# A nanobody against an anti-sigma factor antagonist

The target was an anti-sigma factor antagonist from the Bacteroidota/Chlorobiota group, or possibly one domain of that protein. The binder was a nanobody (VHH) of 125 residues.

Target sequence: MAVKTSTLDGGVGLIEVKGSLAGGEETDQLRRAVAGFADRNYDKLIVDLSGVTYMNSTAIGVLVGAHTSYTRKGWKVKLTGLNKNIDSIFVITKLSLVFDVHDSLDEAKVSFT

Starting nanobody: QVQLVESGGGSVQAGGSLRLSCVASGDISSLKIVGWFRQAPGKEREGVAALRLSLGNTYYADSVKGRFTVSLDNAKNTVYLQMNSLKPEDTALYYCAAKVRLSGYYLDPEEYDYWGQGTQVTVSA

Folding the sequences together gives this model.
């Protein structure tokens, strides 16, 4: 499974992503995981990308959509574990202005308290 | 509290090189990004280069790409700016700065929390 979901203390949804997000099934799994937490009214979401080696624009678009949807509701999405290449893309494209990014899952969790 | 101290400024002729140092001290475990900024007389402070401490990624203004390199010596808590092929247009007061958040634009001075006092670089024709 490219995408694994779980819940953390304090009503936080966790999405863990592994491998390459190059479109297709793994990108659809990510989209469904975000929608599933939103449907259950989880107002705090962490997307842990530490297992992700590559992302295409479709996968980035899913994350942007999640951020936009959550922000409209006053809800929070945090990203963590960006690798060097993905971090560069986020900075160059100015997505670092959009997303609340943390170095690790532990730092992302603490940022909610 | 974080304290940043720059050194290594000076005067060189066009085509020359200088290496600036920024030594960080204090509660430095919270720092995420170190940036280099410069301000020429009568101009706004502008971003030159930035280093994402945890990943080692580097970012550069278009005007210095290929000529400047930012690096880290973890053992000395020191960030360097190697400036090669210097031009008169590089003449400015150079500042080291640090930010505690990964969000935001890495070359935007308004995103930075801590600042050094600056070191002068003068490049003559």

The site spanned helical residues of the target (Lys84, Asp87, Ser88, Val91, Ser96, Leu97 and Glu107), a strand (Asp100 to His102) and loop residues (Leu82, Asn83, Phe99 and Asp103). The nanobody approached it with Lys32 of CDR1, positions 52 to 59 of CDR2 and positions 102 to 106 of CDR3. Residues are numbered sequentially along each chain, not by an antibody convention.

All structures and binding effects described here were inferred by computation, not observed in experiments. Each variant was compared with its parent sequence, the best design up to that point.

## 1. Asn57Leu and Gly104Tyr

The variant combining Asn57Leu and Gly104Tyr scored far below the starting sequence. Binder Asn57 had hydrogen-bonded to the target's Asp87, Ser88 and Lys84 backbone, while binder Gly104 had made backbone hydrogen bonds with target Ser96. The variant could not be placed reliably. Leucine lacks a polar side chain, and tyrosine may have crowded a close backbone approach, so either mutation could have been responsible.

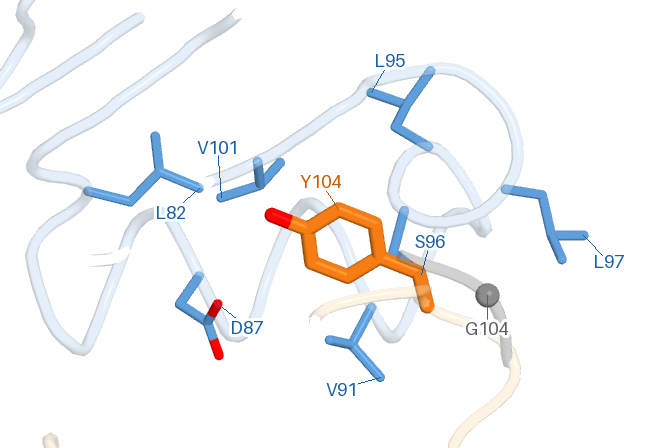
Gly104Tyr is laid onto the parent's pose near target Asp87, Val91, Ser96 and Leu97, with the old residue in gray, the new side chain in orange and target residues in blue. Here and below, any dashes link polar atoms that lie close in one sampled model; some don't hold up in repeat predictions, and the text doesn't count them.

## 2. Tyr106Gly

Tyr106Gly reduced predicted binding. The tyrosine had rested against target Val91, whereas glycine made no lasting contact. Binder Tyr105 took up packing against Val91, and binder Tyr59 lost its contact with target Ser88. Help from a neighbor apparently did not make up for the missing side chain at 106.

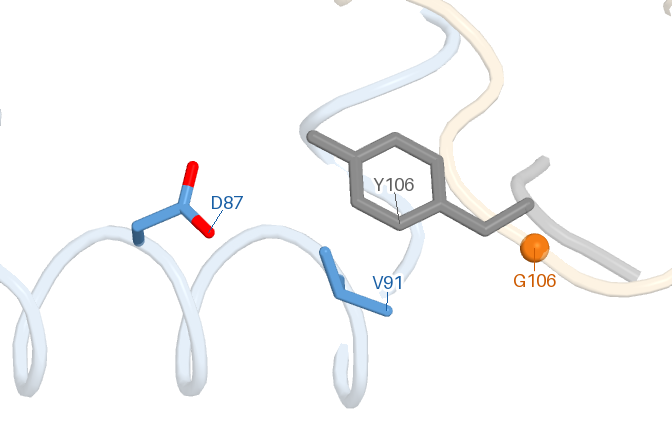
Tyr106Gly is shown with target Asp87 and Val91.

## 3. Arg52Leu

The calculation strongly disfavored Arg52Leu. Arginine had formed salt bridges with target Asp87 and Asp103, and with leucine no dependable binding mode emerged. A shorter, uncharged side chain would probably leave these carboxylates poorly compensated within the interface.

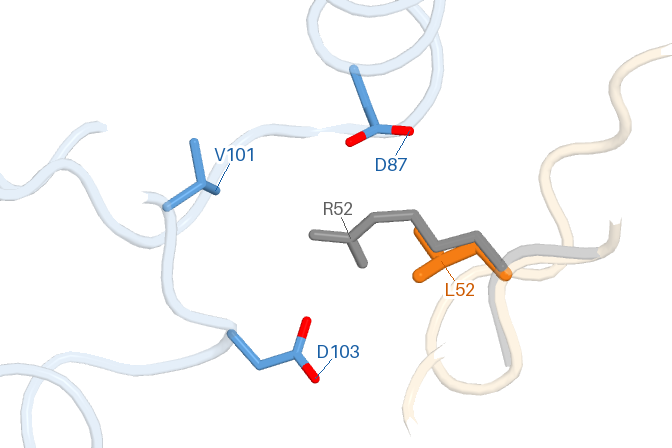
Arg52Leu is superimposed on the parent's pose beside target Asp87, Val101 and Asp103.

## 4. Tyr59Trp

Tyr59Trp underperformed in silico. Tyrosine at this CDR2 position had packed against target Ser88 and Val91 and hydrogen-bonded to Asp87. Tryptophan retained only the Val91 contact, suggesting that its larger ring system, which has no hydroxyl, fitted this face of the helix less well.

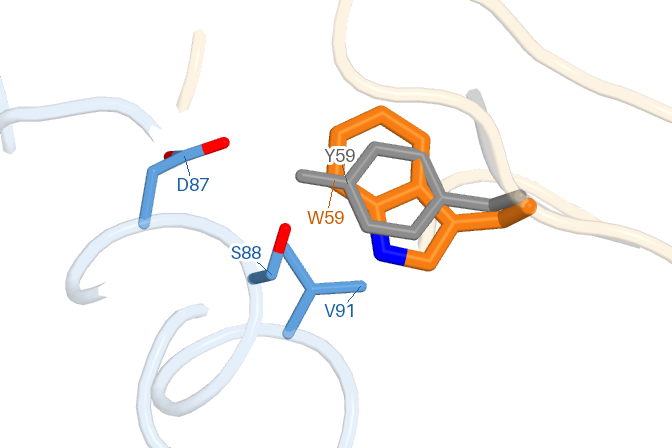
Tyr59Trp appears alongside target Asp87, Ser88 and Val91.

## 5. Gly56Tyr and Asn57Ser

Gly56Tyr with Asn57Ser was inferior by the score. The new tyrosine only grazed target Lys84, as glycine had. Ser57 still lay against Lys84 but lacked the asparagine's hydrogen bonds to that residue's backbone and to target Asp87 and Ser88. Serine may have been too short, although its effect was not separated from the tyrosine's.

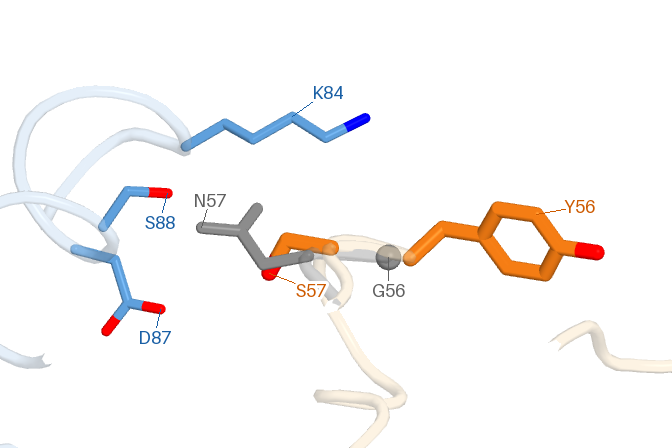
Gly56Tyr and Asn57Ser are drawn with target Lys84, Asp87 and Ser88.

## 6. Asn57His and Tyr105Val

Together, Asn57His and Tyr105Val greatly reduced predicted binding. Binder Asn57 had made polar contacts along the target helix, whereas binder Tyr105 had merely brushed target Lys94, Ser96 and Leu97. The modelled complex was too uncertain to show what the replacements did or which mattered more.

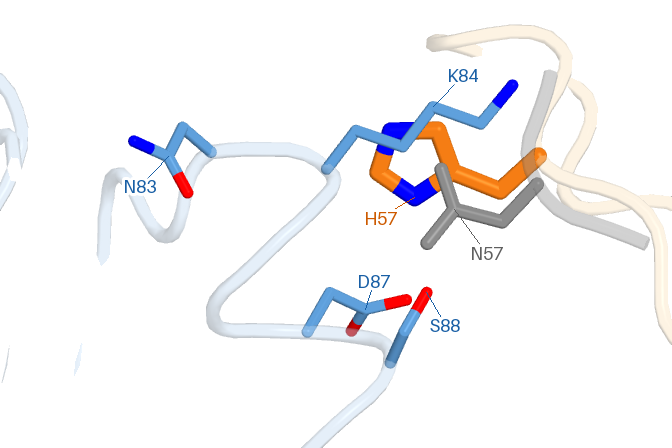
Asn57His is shown near target Asn83, Lys84, Asp87 and Ser88.

## 7. Gly104Gln

Gly104Gln scored far below the parent sequence. Glycine had allowed the CDR3 backbone to hydrogen-bond directly with the backbone of target Ser96, and the variant had no well-defined placement. This single mutation suggested that the loop needed glycine's small size or its unusual conformational freedom.

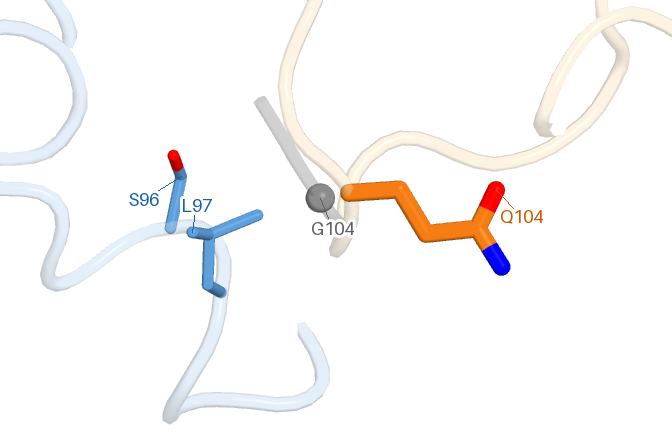
Gly104Gln is pictured beside target Ser96 and Leu97.

## 8. Asn57Thr

Asn57Thr was disfavored by the calculation. The asparagine's hydrogen bonds and packing gave way to glancing contacts with target Lys84, Asp87 and Ser88, and binder Tyr59 no longer packed against Ser88. Although polar, threonine branches close to the backbone and probably could not match the reach of the amide.

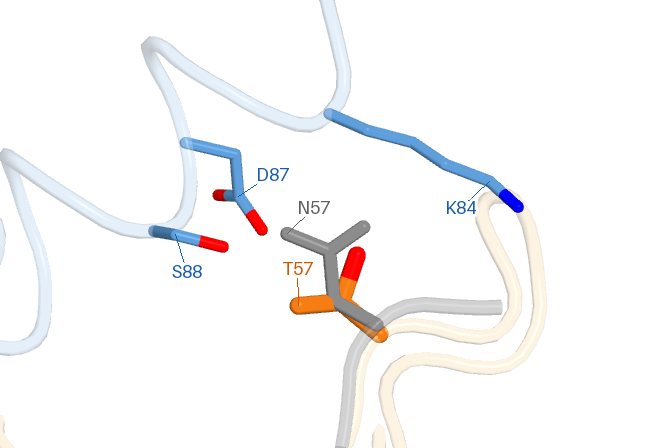
Asn57Thr appears with target Lys84, Asp87 and Ser88.

## 9. Tyr105Ile

Tyr105Ile left predicted binding essentially unchanged. Isoleucine settled against target Leu97, which tyrosine had only skimmed, but binder Asn57 lost its hydrogen bond to target Ser88. The new nonpolar contact brought no net advantage, and the starting design remained the parent sequence.

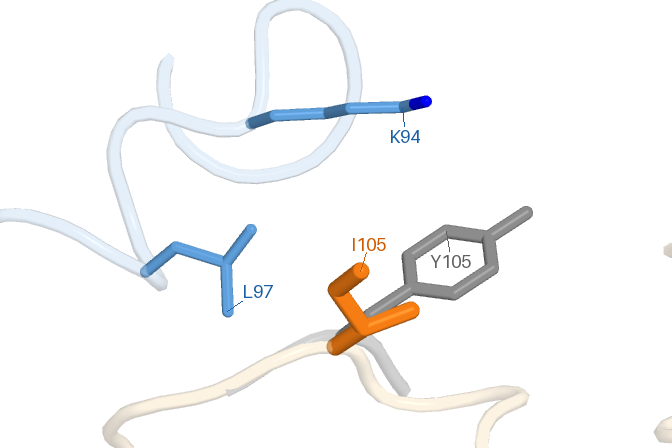
Tyr105Ile is drawn next to target Lys94 and Leu97.

## 10. Leu102Ile and Tyr105Thr

Leu102Ile with Tyr105Thr scored far above the parent sequence, and both mutations were carried forward. Like leucine, Ile102 lay against target Val101, His102 and Asp103, while Thr105 gained packing against target Leu97. Binder Asn57 lost its hydrogen bonds to target Asp87 and Ser88, and binder Tyr59 lost its packing against Ser88.

These contacts did not explain so large a gain, especially as Ile105 had also reached Leu97. The β-branched residues may have favored a suitable CDR3 conformation, but neither could be credited alone.

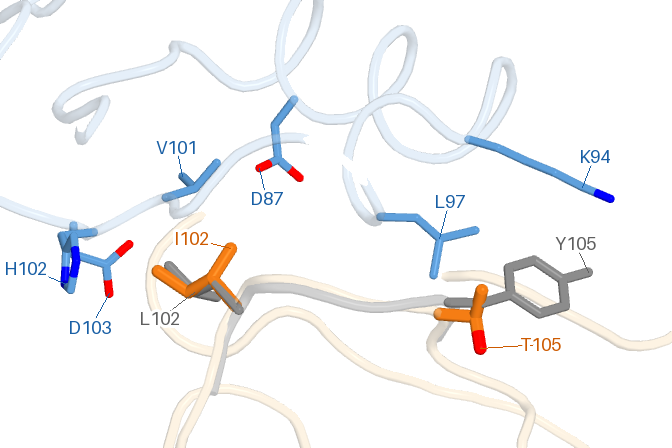
Leu102Ile and Tyr105Thr are shown with target residues including Leu97, Val101, His102 and Asp103.

## 11. Leu55Trp and Tyr59Lys

The pairing of Leu55Trp and Tyr59Lys was markedly inferior by the score to the new parent sequence. Leucine had packed against target Asp87 and tyrosine against target Val91, but the variant yielded no trustworthy complex. Excess bulk at 55 and a charge beside the nonpolar valine were both plausible causes.

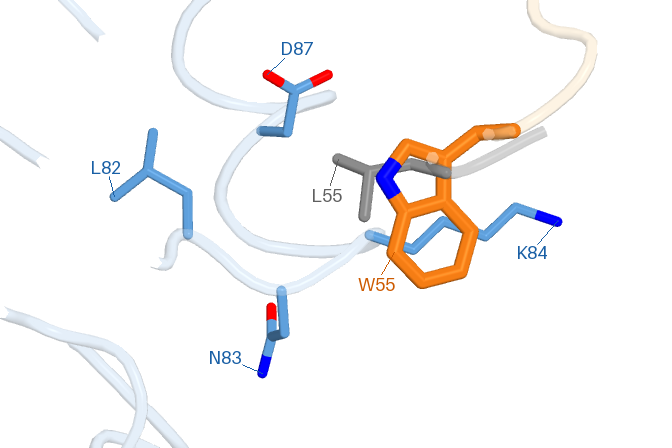
Leu55Trp is pictured near target Leu82, Asn83, Lys84 and Asp87.

## 12. Tyr59Asn

With Tyr59Asn, predicted binding was reduced. The small polar side chain scarcely reached target Val91, against which the ring had rested. Binder Asn57 recovered its hydrogen bonds to target Asp87 and Ser88, but these were apparently worth less than the tyrosine's fit against the helix.

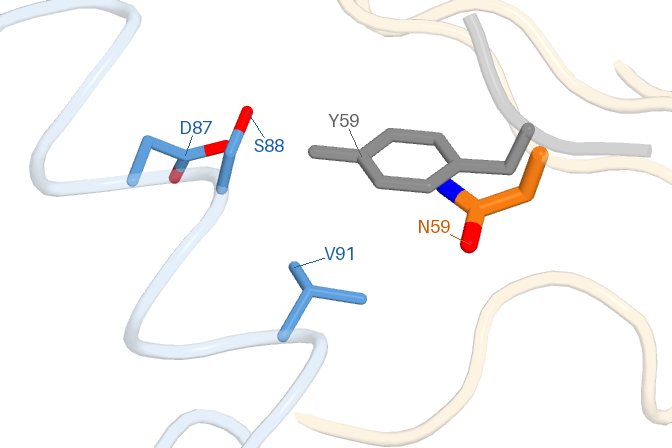
Tyr59Asn is shown beside target Asp87, Ser88 and Val91.

## 13. Arg52Lys

Arg52Lys underperformed by a wide margin in silico. Lysine kept the salt bridges to target Asp87 and Asp103 and packed against Asp87, and binder Asn57 regained hydrogen bonds to target Asp87 and Ser88. The contacts therefore did not account for the loss. Arginine's broad guanidinium group may have spanned the carboxylates with better geometry than a compact amine could.

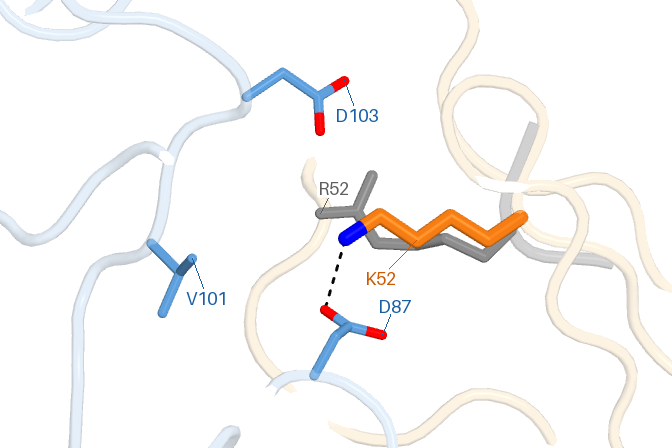
Arg52Lys appears with target Asp87, Val101 and Asp103.

## 14. Tyr59His and Gly104Glu

Tyr59His combined with Gly104Glu was strongly disfavored by the calculation. The original residues had supplied packing against target Val91 and backbone hydrogen bonds to target Ser96, respectively, and the variant's orientation was unresolved. The result agreed with a need for glycine at 104, though histidine may have contributed.

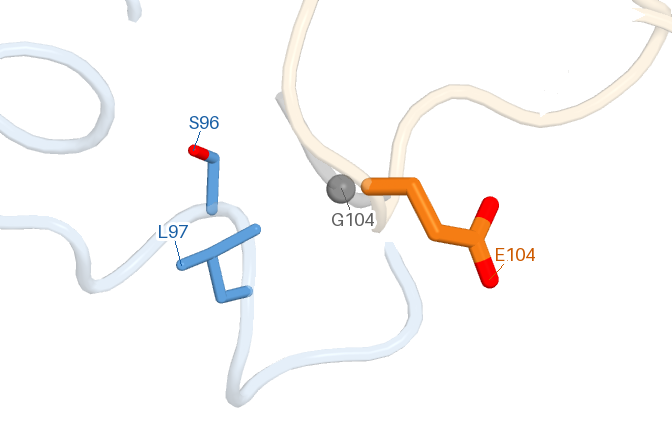
Gly104Glu is drawn with target Ser96 and Leu97.

## 15. Tyr59Arg and Ser103Leu

Predicted binding was sharply reduced by Tyr59Arg with Ser103Leu. Arginine made only marginal contact with target Val91. Leucine packed against target Leu97 but gave up the serine's hydrogen bonds to the backbone of target Phe99 and Val101. New hydrogen bonds from binder Asn57 to target Asp87 and Ser88, and from binder Tyr106 to Asp87, did not compensate. Either mutation, or both, could have caused the decline.

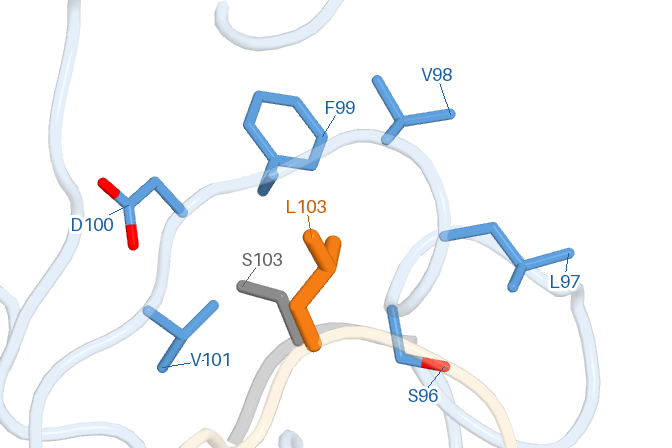
Ser103Leu is shown along the target segment from Ser96 to Val101.

## 16. Arg52Asn and Ile102Leu

Arg52Asn together with the reversion Ile102Leu scored far below the parent sequence. Arginine had bridged target Asp87 and Asp103, and isoleucine had covered target Val101 to Asp103. No reliable arrangement was found for the variant. Earlier results at 52 made the loss of arginine a likely cause, leaving the reversion's effect unknown.

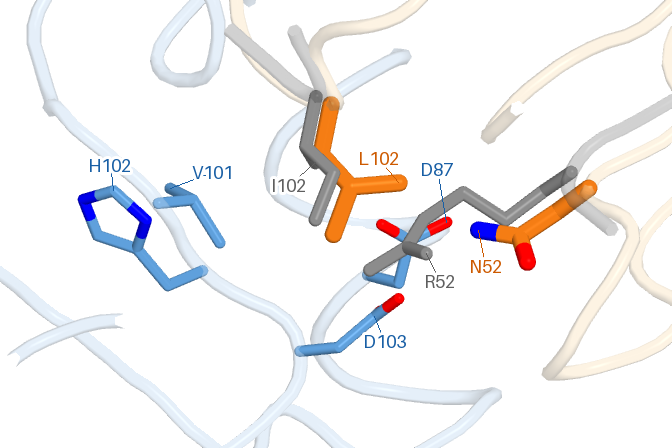
Arg52Asn and Ile102Leu appear with target Asp87, Val101, His102 and Asp103.

## 17. Tyr106Val

Tyr106Val improved predicted binding and became part of the parent sequence. Valine packed against target Val91, as tyrosine had, so the contacts alone did not reveal the advantage. Taken with the glycine variant, the result suggested that this position needed a side chain able to meet Val91, and that a compact aliphatic one fitted better than a ring.

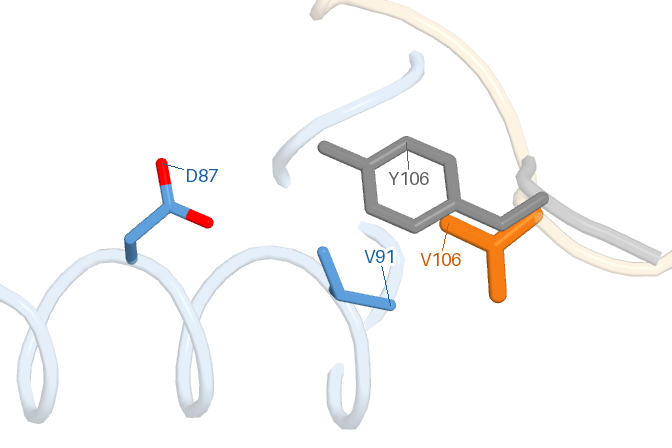
Tyr106Val is pictured with target Asp87 and Val91.

## 18. Ser54Thr and Leu55Phe

The variant bearing Ser54Thr and Leu55Phe scored below its parent sequence. Threonine preserved the hydrogen bond to target Asp103. Phenylalanine kept leucine's packing against target Lys84 and Asp87, adding contact with Asn83 and a backbone hydrogen bond to Lys84. The added contacts left the decline unexplained, although strain from either larger residue was possible.

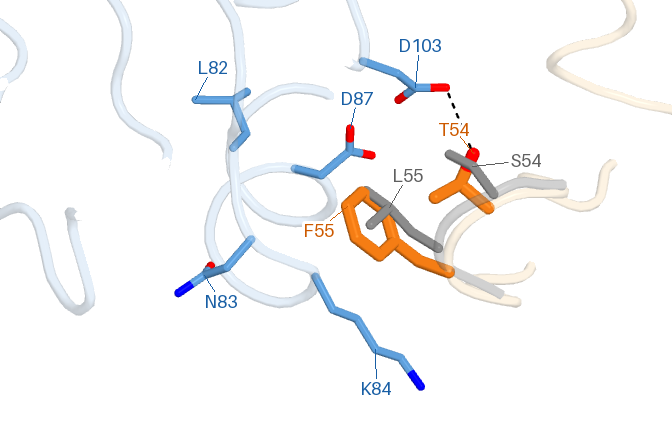
Ser54Thr and Leu55Phe are shown with target Leu82, Asn83, Lys84, Asp87 and Asp103.

## The resulting design

The best design overall was variant 17, carrying Leu102Ile, Tyr105Thr and Tyr106Val. It scored far above the starting nanobody, and its interface was predicted with confidence.

Final nanobody: QVQLVESGGGSVQAGGSLRLSCVASGDISSLKIVGWFRQAPGKEREGVAALRLSLGNTYYADSVKGRFTVSLDNAKNTVYLQMNSLKPEDTALYYCAAKVRISGTVLDPEEYDYWGQGTQVTVSA

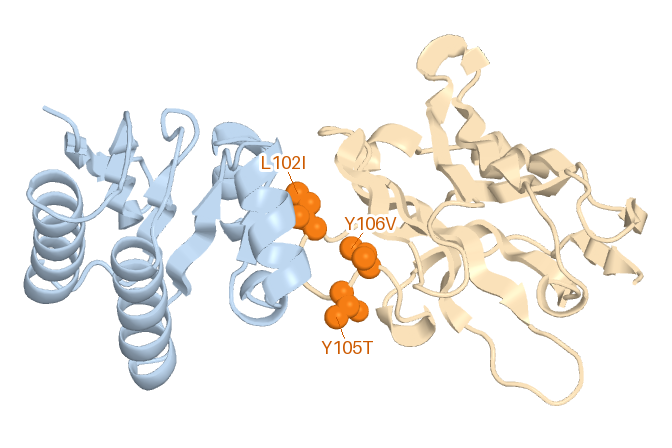
The whole final complex is shown with the target in pale blue, the binder in pale orange and the side chains that differ from the start as orange spheres.

## What the target asks of a binder

Opposite the target's acidic residues, the predictions favored arginine at binder position 52, bridging Asp87 and Asp103. Even lysine was a poor substitute. Binder Lys32, which was never varied, paired with target Asp103 and Glu107, and binder Ser54 hydrogen-bonded to Asp103.

In CDR3, the predictions favored compact residues. Gly104 lay against the backbone of target Ser96, and binder Ser103 hydrogen-bonded to the backbone of target Phe99 and Val101. Around them stood β-branched side chains: Ile102 against target Val101 to Asp103 and Thr105 against target Leu97, favored as a pair, and Val106 against target Val91.

In CDR2, the preferred residues were Tyr59 against target Val91 and Asn57 at the backbone of target Lys84. Binder Leu55, beside Lys84 and Asp87, was also retained, though it was varied only in combination.

The calculations argued against replacing the binder's Arg52, Asn57 or Tyr59, adding a side chain at 104, or removing the one at 106. Extra hydrogen bonds or packing did not by themselves signal better predicted binding.